Interviewer: The target is DNA polymerase III subunit gamma/tau from Actinomycetes, possibly just one domain: MDNLEAPTPQTSGSDLTLDAIKAEWNQLLDQLESRSRTLWLIFFDARLASFDGEVLKLDFRDADKFSTSHDFAFVRDQSKLAILEEIALSIYKVPIKIEVLEFNK

The starting nanobody, numbered sequentially like the target, is: QVQLQESGGGLVQPGGSLRLSCAASGSISSLQFMGWYRQPPGKQREWVATIHRRGLLFYADSVKGRFAISRDNAKNTVYLQMNDLKPEDTAVYYCNARDLRGDSWGQGTQVTVSS

Predicted complex (target, then binder):
Amino acid sequence: MDNLEAPTPQTSGSDLTLDAIKAEWNQLLDQLESRSRTLWLIFFDARLASFDGEVLKLDFRDADKFSTSHDFAFVRDQSKLAILEEIALSIYKVPIKIEVLEFNK
Amino acid sequence: QVQLQESGGGLVQPGGSLRLSCAASGSISSLQFMGWYRQPPGKQREWVATIHRRGLLFYADSVKGRFAISRDNAKNTVYLQMNDLKPEDTAVYYCNARDLRGDSWGQGTQVTVSS
């Protein structure tokens, strides 16, 4: 008789939380890799900085360790982000917008 | 959630070698990166080397060519082989693991390079 947990991170409409996004993010990265190793390399080191219910902000604070701004930052454009948004919709069942935090120089 | 246990530190003469180990346990299914930072006496902690679960390797310029990071996937253990050690490598070395919830740190192991 134990029924306190919410067994699914799925939301009803806009109830999606950052923690729920984090719970399936490795699955998102795995799907990204299966489509393109190159796309995966662009995003593999993302940290999930914040989510306001609509916009997920990605943080590449480790980019200097794992990539340079020359090698990866310039290719994280809207067309690549749209691919992440597509995969996210398939996993989370609600649309989210994905943006990159600007902190590189 | 992730527990890290370092070993292998000690005292060594310049030009010598040491091998550090870091075993990860606990909630390790979401780990993406493991690696090493160091804190020299009186200085801030600085990044040394990192290995991604898919095998990508990354090194700070100051250790490139002298240090080698490797992993034993079966044991969830990462190694740092440190060769041609110099006095400036003297520091407390910390194992780091990164997952989607953030960073986890070991307690540190002292490496002292002195004649």
């Amino acid at each position: 008789m134990d029924n306190l947990e919410a067994p699914t991170p799925q939301t009803s409409g806009s109830d999606l939380t950052l923690d729920a996004i984090k719970a399936e993010w490795n699955q998102l990265l795995d799907q990204l890799e299966s489509r393109s190793r190159t796309l995966w390399l662009i995003f593999f080191d993302a940290r999930l900085a914040s989510f306001d219910g609509e916009v997920l902000k990605l943080d590449f604070r480790d980019a200097d360790k794992f990539s340079t701004s020359h090698d990866f930052a310039f290719v994280r454009d809207q067309s690549k982000l749209a691919i992440l948004e597509e995969i996210a919709l398939s996993i989370y069942k609600v649309p989210i917008k994905i943006e990159v935090l600007e902190f590189n120089k | 959630q992730v527990q890290l246990q370092e070993s292998g530190g000690g005292l060594v003469q310049p030009g010598g070698s040491l091998r550090l180990s870091c075993a990860a346990s606990g909630s390790i299914s979401s780990l993406q990166f493991m690696g090493w930072y160091r804190q020299p006496p009186g200085k801030q902690r600085e990044w040394v080397a990192t290995i991604h679960r898919r095998g990508l390797l990354f090194y700070a310029d100051s250790v490139k060519g002298r240090f080698a990071i490797s992993r034993d996937n079966a044991k969830n253990t990462v190694y740092l082989q440190m060769n041609d050690l110099k006095p400036e490598d003297t520091a407390v070395y910390y194992c780091n693991a990164r997952d989607l919830r953030g960073d986890s740190w070991g307690q540190g192991t002292q490496v002292t390079v002195s004649s």

Designer: Every structure and binding outcome here is a computed prediction, not a measurement.

Interviewer: The first step gives the binder glycine in place of Leu56 and phenylalanine in place of Arg98. In CDR2, Leu56 rests on the target's Trp40. In CDR3, Arg98 forms a salt bridge with target Asp62, hydrogen-bonds to the Asp45 and Ala46 backbone, and lies against the like-charged Arg47. Would dropping this variant mean missing a better binder?

Designer: No, drop it; predicted binding declines sharply, and no reliable pose emerges. Glycine has no side chain for packing, and phenylalanine cannot supply arginine's polar bonds, so either could be responsible.

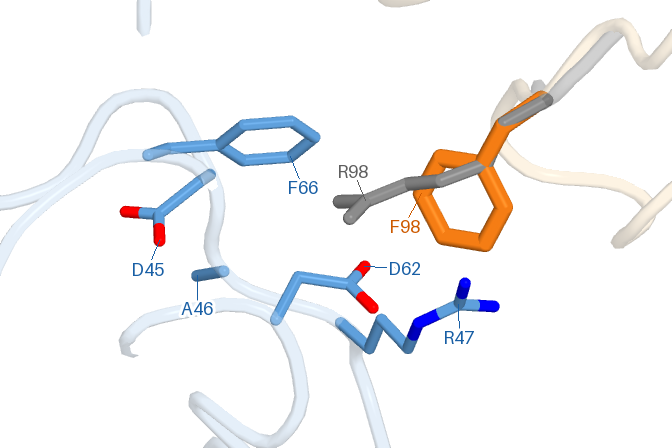
Phenylalanine in place of Arg98, overlaid on the earlier pose near target Asp45, Arg47 and Asp62, with the old side chain gray, the new orange and target residues blue. Dashes in these pictures mark polar contacts in a single prediction; the description keeps to bonds found in a majority of the models.

Interviewer: Next come aspartate in place of His52, a CDR2 residue touching target Trp40 and Phe44, and glutamine in place of Arg98, Asp62's partner. Do they weaken or strengthen the association?

Designer: They weaken it greatly in the prediction, leaving the pose uncertain. Aspartate probably suits those aromatic rings poorly, and glutamine lacks the charge for a salt bridge.

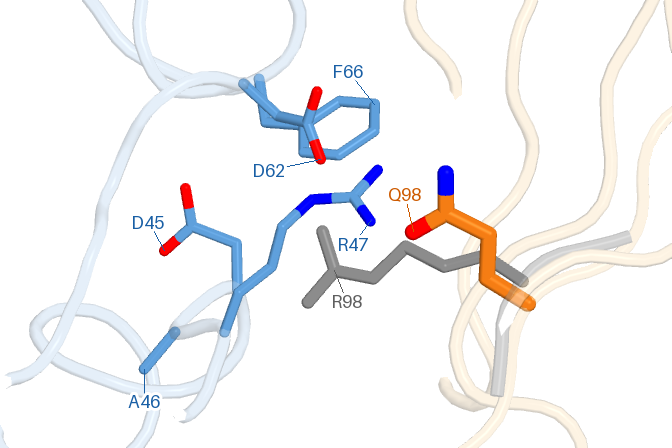
Glutamine in place of Arg98, overlaid on the earlier pose near target Asp45, Ala46 and Asp62.

Interviewer: In CDR1, Phe33 packs against target Phe44, Asp45 and Phe66, while CDR2's Arg54 pairs with target Asp30 and Glu33. Is the binder improved by isoleucine in place of Phe33 and tyrosine in place of Arg54?

Designer: It appears not; predicted binding worsens greatly, with no dependable placement. Losing the ring, the positive charge or both could explain it.

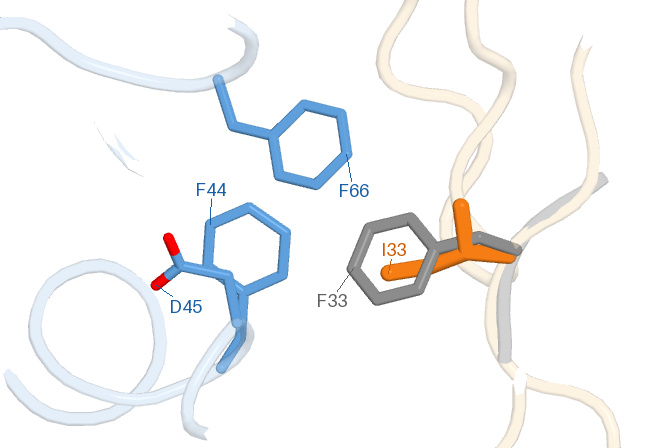
Isoleucine in place of Phe33, overlaid on the earlier pose near target Phe44, Asp45 and Phe66.

Interviewer: I'm tempted to skip isoleucine in place of both Thr50 and Leu56, CDR2 residues touching target Phe66 and Trp40 respectively. Would I miss a better binder?

Designer: No, expected binding falls steeply, and the pose is unresolved. Both edits are hydrophobic, so shape may matter here as much as greasiness.

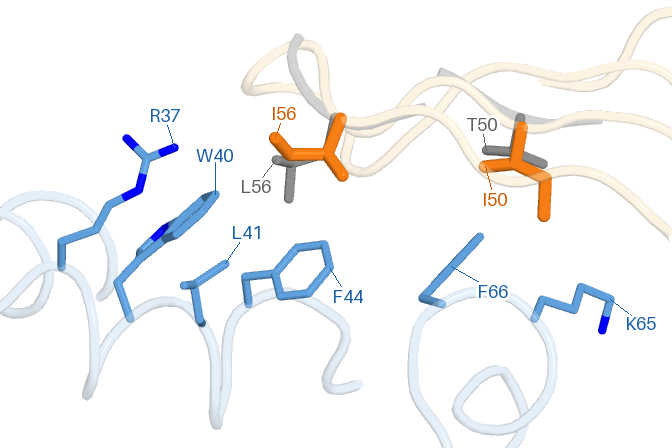
Isoleucine in place of Thr50 and Leu56, overlaid on the earlier pose near target Trp40, Phe44 and Phe66.

Interviewer: Does lysine in place of Arg54, which bridges to target Asp30 and Glu33, weaken or strengthen the association?

Designer: It strengthens the predicted association, making this the best design so far. Lysine keeps those salt bridges and also leans on target Trp40. Its slimmer tip may let it reach the acids while its carbon chain meets the ring.

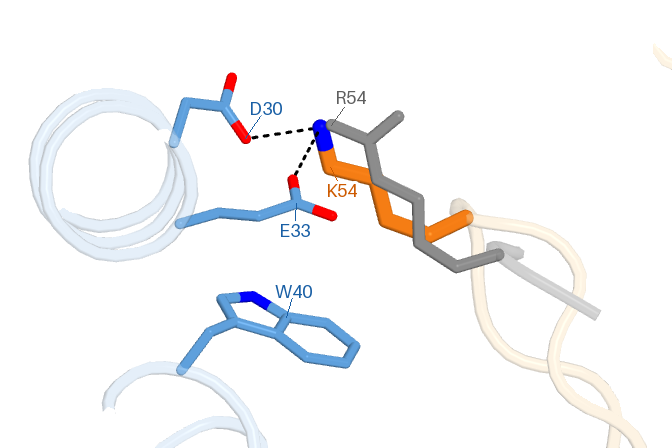
Lysine in place of Arg54, with target Asp30, Glu33 and Trp40.

Interviewer: With Lys54 carried forward, is the binder improved by alanine in place of Ser30 and tyrosine in place of Phe58? In CDR1, Ser30 grazes target Asn26; in CDR2, Phe58 sits against target Phe44 and Phe66.

Designer: It appears not; modelled binding is far poorer, without a trustworthy pose. I suspect the added hydroxyl beside the target's phenylalanines, though the edits aren't separated.

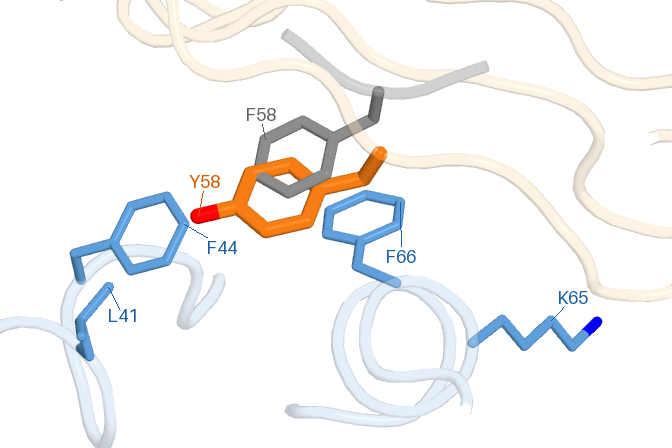
Tyrosine in place of Phe58, with target Leu41, Phe44 and Phe66.

Interviewer: Now take tyrosine in place of Phe33, beside target Phe44 and Phe66, with histidine in place of Arg53. That CDR2 arginine pairs with target Asp30, packs against Asn26 and hydrogen-bonds to its backbone. Would dropping this pair cost me a better binder?

Designer: No, predicted binding declines heavily, and the binder finds no clear position. Histidine is shorter and mostly uncharged, while tyrosine may crowd the aromatic patch.

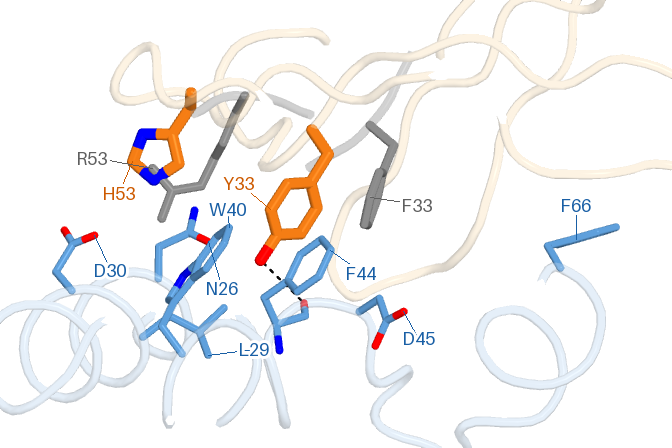
Tyrosine in place of Phe33 and histidine in place of Arg53, with target Asn26, Asp30, Phe44 and Phe66.

Interviewer: What about alanine in place of Arg53 and phenylalanine in place of Lys54? Both old residues reach target Asp30, and Lys54 also meets Glu33 and Trp40. Weaker or stronger?

Designer: Much weaker by prediction, with no convincing pose. The binder probably misses the positive charge facing that acidic stretch of helix.

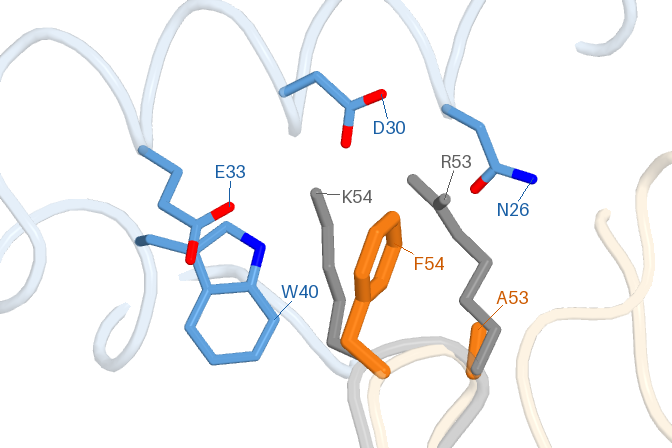
Alanine in place of Arg53 and phenylalanine in place of Lys54, overlaid on the earlier pose near target Asp30, Glu33 and Trp40.

Interviewer: Is the binder improved by glycine in place of Phe33 and glutamate in place of Arg98, at the contacts with target Phe66 and Asp62 respectively?

Designer: It appears not; computed binding drops severely, and the arrangement is uncertain. Glycine likely leaves a cavity, and glutamate could be repelled by target Asp45 and Asp62.

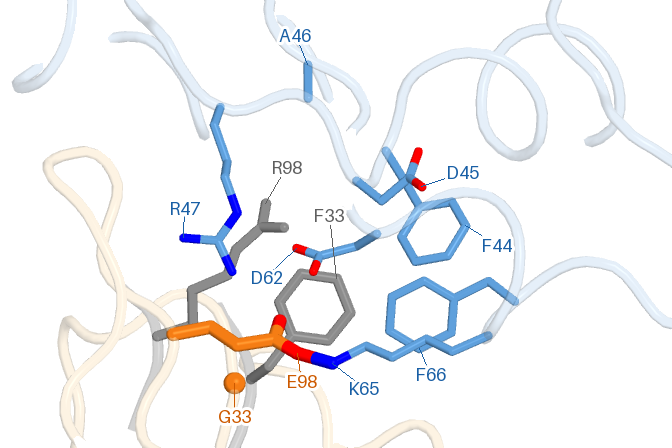
Glycine in place of Phe33 and glutamate in place of Arg98, with target Phe44, Asp45, Asp62 and Phe66.

Interviewer: In CDR3, Asp103 forms a salt bridge with target Arg47. If I leave out tyrosine in place of Asp103, do I miss a better binder?

Designer: No, this edit alone is predicted to bind far worse, with no reliable pose. The negative charge may be needed to offset target Arg47, which lies close to the binder's own Arg98, though tyrosine's bulk could also interfere.

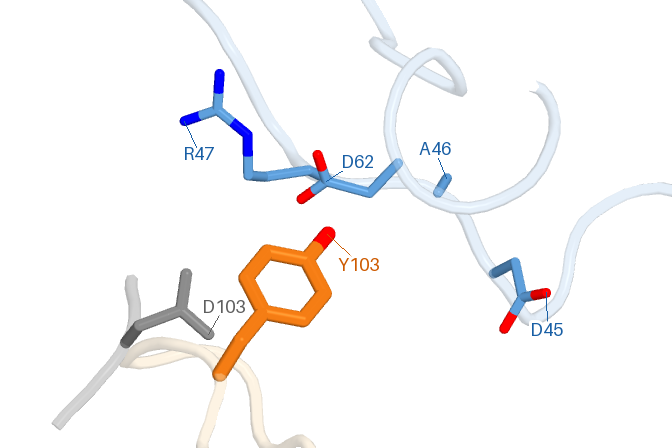
Tyrosine in place of Asp103, with target Asp45, Arg47 and Asp62.

Interviewer: Do tyrosine in place of His52, against target Trp40 and Phe44, and threonine in place of Arg53, against target Asn26 and Asp30, weaken or strengthen the association?

Designer: They weaken it substantially in the model, which cannot place the binder with confidence. Tyrosine may be too large, and threonine is short and neutral.

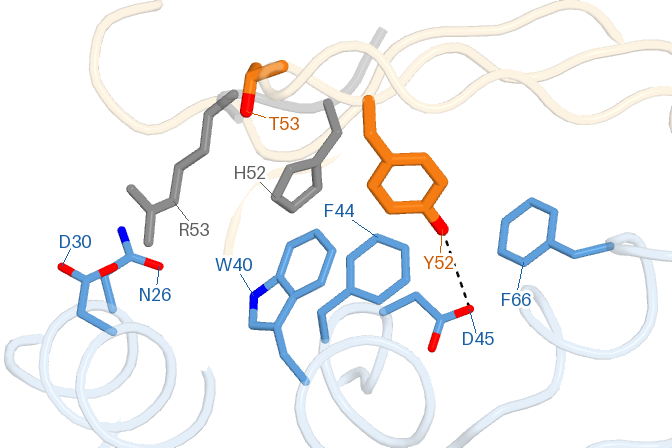
Tyrosine in place of His52 and threonine in place of Arg53, with target Asn26, Asp30, Trp40 and Phe44.

Interviewer: In CDR3, Leu100 nestles against target Lys22, Trp25 and Leu48, and its backbone hydrogen-bonds to Lys22. Does lysine in place of Leu100 help, combined with leucine in place of Arg53, Asp30's partner?

Designer: It appears not; expected binding is much worse and the pose indeterminate. The pair puts charge at a largely greasy site and removes it beside an acid, and either may hurt.

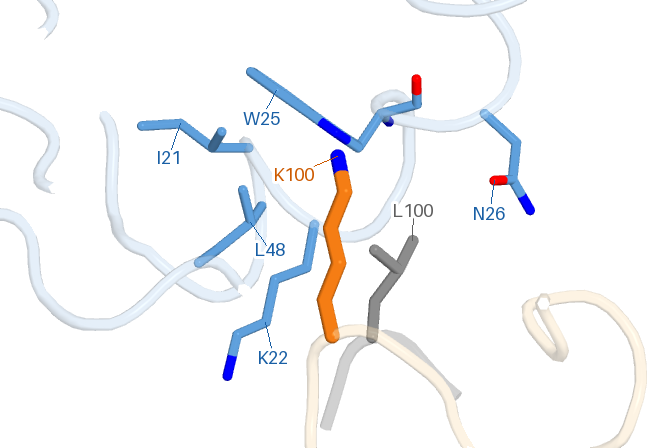
Lysine in place of Leu100, overlaid on the earlier pose near target Lys22, Trp25 and Leu48.

Interviewer: I'm tempted to drop leucine in place of Phe33 with tyrosine in place of Leu56. The old residues cover the target's Phe44 patch and Trp40 respectively. Would I miss a better binder?

Designer: No, predicted binding declines. Leu33 only brushes target Phe44 and Asp45. Tyr56 packs against target Glu33, Arg37 and Trp40 and hydrogen-bonds to Glu33. Elsewhere, binder Trp47 gains target Phe66, and Arg98 trades its bond to the Asp45 backbone for a salt bridge with that residue. But binder Tyr37 loses target Lys65, and Lys54 loses Trp40. The gains apparently don't repay the lost packing.

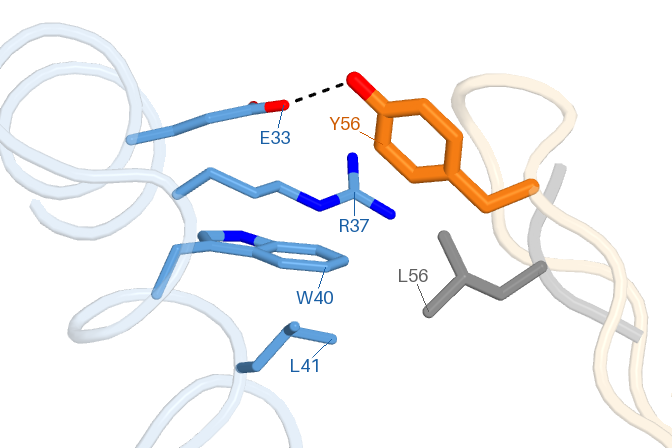
Tyrosine in place of Leu56, with target Glu33, Arg37 and Trp40.

Interviewer: Does phenylalanine in place of Leu56, on target Trp40, weaken or strengthen the association by itself?

Designer: It weakens the predicted association. The ring keeps Trp40 and adds target Arg37, so the contacts don't explain the decline. Leucine may simply fit better.

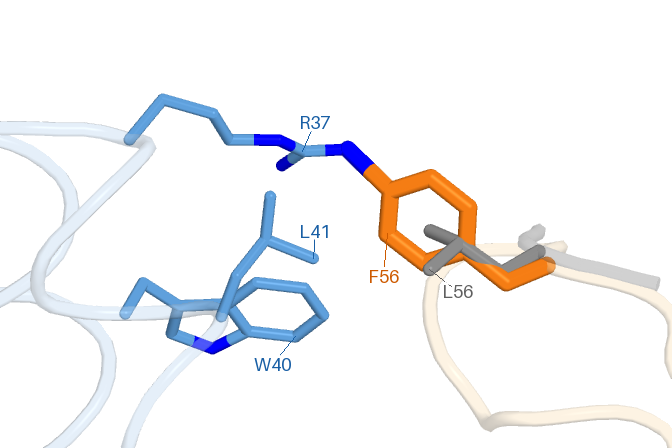
Phenylalanine in place of Leu56, with target Arg37, Trp40 and Leu41.

Interviewer: Is the binder improved by lysine in place of Arg53, at target Asn26 and Asp30, with tyrosine in place of Phe58, at target Phe44 and Phe66?

Designer: It appears not; modelled binding worsens greatly, with no settled pose. Lysine keeps the charge but may not reproduce arginine's hydrogen bonding. Tyr58 also featured in an earlier steep decline, so it remains a suspect.

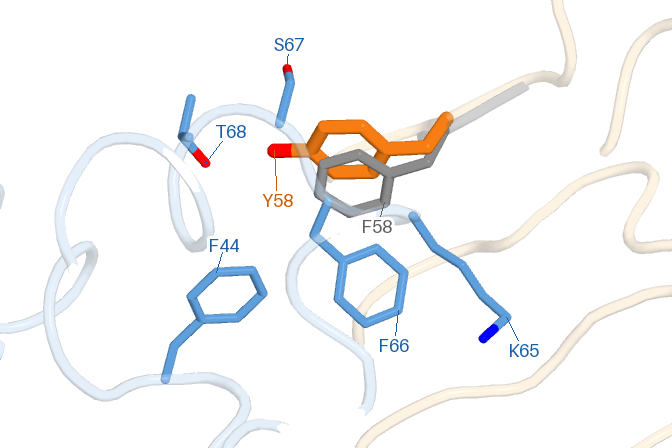
Tyrosine in place of Phe58, overlaid on the earlier pose near target Phe44, Lys65 and Phe66.

Interviewer: Consider tyrosine in place of Phe33 alone, where the ring meets target Phe44, Asp45 and Phe66. Would skipping it mean missing a better binder?

Designer: No, predicted binding falls sharply, and no credible pose remains. Only a hydroxyl is added, which suggests a snug site with no room or partner for it. This edit could account for the earlier result alongside His53.

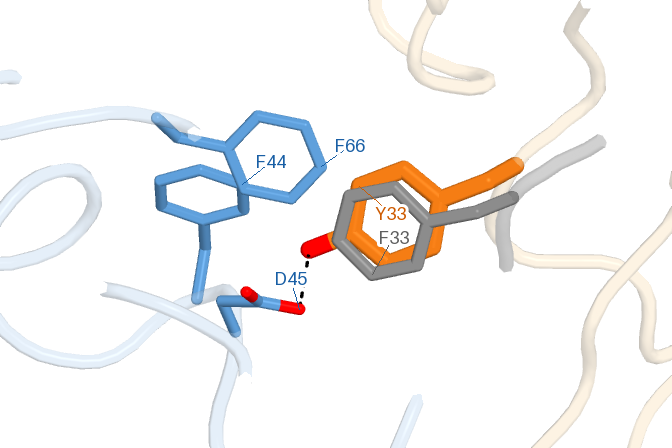
Tyrosine in place of Phe33, with target Phe44, Asp45 and Phe66.

Interviewer: Next are glycine in place of Ser30, which grazes target Asn26, and tryptophan in place of Arg101. That CDR3 arginine initially paired with target Asp19, but in the best design so far it only skims Lys22. Weaker or stronger?

Designer: Stronger by prediction, so both edits go forward. Gly30 still just brushes Asn26, while Trp101 hydrogen-bonds to target Asp19 and lies against Lys22 and Ala23. A broad ring with a hydrogen-bond donor plausibly suits that helix surface, although glycine may contribute too.

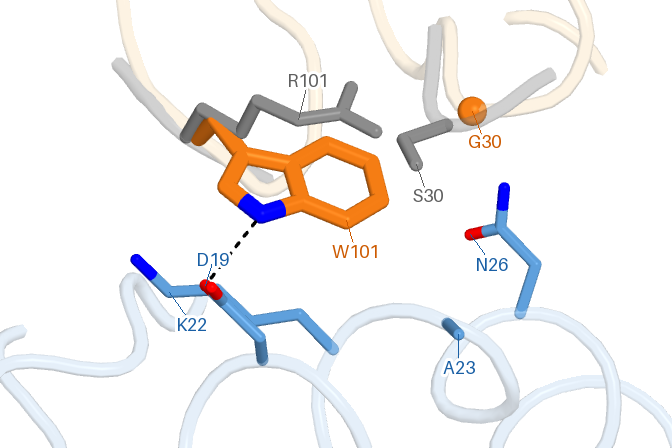
Tryptophan in place of Arg101 and glycine in place of Ser30, with target Asp19, Lys22, Ala23 and Asn26.

Interviewer: Is this binder improved by valine in place of Phe33 and glutamine in place of Arg98, which together span the target's Phe44 loop, Asp62 and Phe66?

Designer: It appears not; computed binding is far worse. Neither new residue keeps a consistent hold on the target, and binder Tyr37 loses target Lys65. Valine is probably too small, and glutamine too short and uncharged.

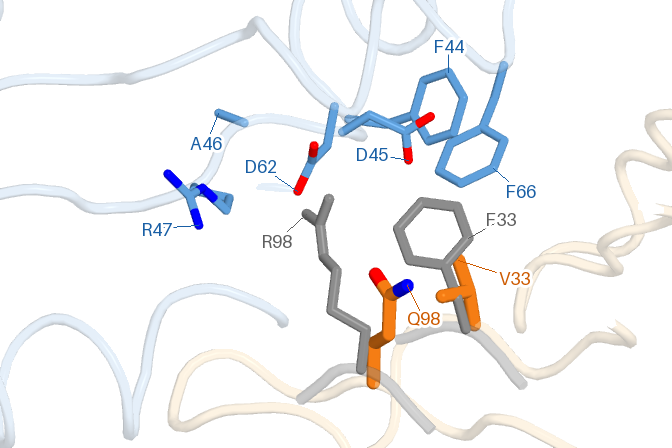
Valine in place of Phe33 and glutamine in place of Arg98, with target Phe44, Asp45, Asp62 and Phe66.

Interviewer: I'm tempted to drop tyrosine in place of Gly30 with isoleucine in place of Leu31. Both old CDR1 residues only graze target Asn26. Would I miss a better binder?

Designer: Yes, keep it; it is predicted to bind better and becomes the best design so far. Tyr30 settles on target Ala23, which binder Trp101 gives up, while Ile31 makes no lasting target contact. Tyrosine may cover the helix better, or isoleucine may shape the loop; this step cannot separate them.

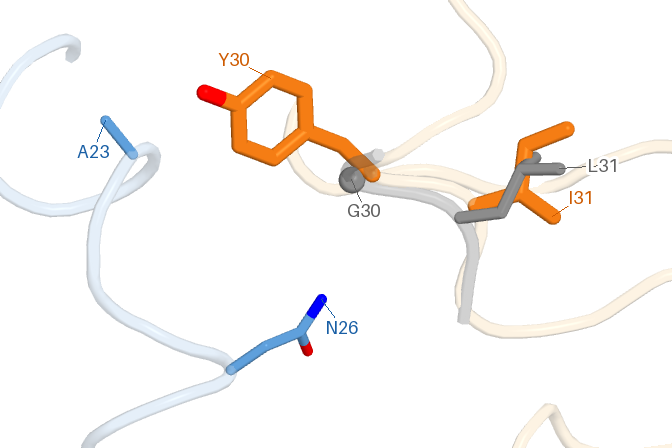
Tyrosine in place of Gly30 and isoleucine in place of Leu31, with target Ala23 and Asn26.

Interviewer: Which design is best overall?

Designer: That one, carrying Tyr30, Ile31, Lys54 and Trp101. It is predicted to bind far better than the start, with a confidently modelled interface. Its sequence is: QVQLQESGGGLVQPGGSLRLSCAASGSISYIQFMGWYRQPPGKQREWVATIHRKGLLFYADSVKGRFAISRDNAKNTVYLQMNDLKPEDTAVYYCNARDLWGDSWGQGTQVTVSS

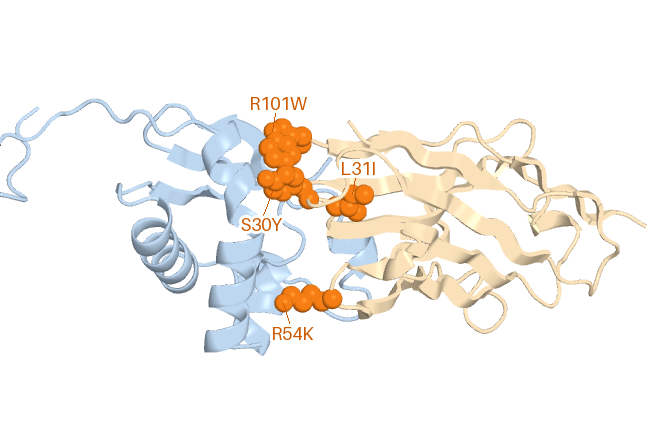
The whole final complex, with the target pale blue, the binder pale orange and side chains that differ from the start as orange spheres.

Interviewer: So what does this target want from a binder?

Designer: The predictions favor closely fitted packing on its Trp40, Phe44 and Phe66, supplied by binder Phe33, Thr50, His52, Leu56 and Phe58, with framework Tyr37 and Trp47 against target Lys65.

Around that, they favor matched charges: binder Arg53 and Lys54 at the helix bearing Asp30 and Glu33, Arg98 at target Asp62 and the neighboring Asp45 and Ala46 backbone, and Asp103 opposite target Arg47. Binder Gln32 hydrogen-bonds to target Asn26, and Leu100 provides a hydrophobic contact with target Trp25 and Leu48. The room for gains seems to lie along target Asp19, Lys22 and Ala23, where aromatic residues at binder positions 30 and 101 feature in the improved pairs.

Single edits argue against a hydroxyl on binder Phe33, phenylalanine at 56 and tyrosine at 103. Every variant altering binder Thr50, His52, Arg53, Phe58, Arg98 or Leu100 also fares far worse, but always with a second edit, so the predictions favor keeping those residues without proving each one essential.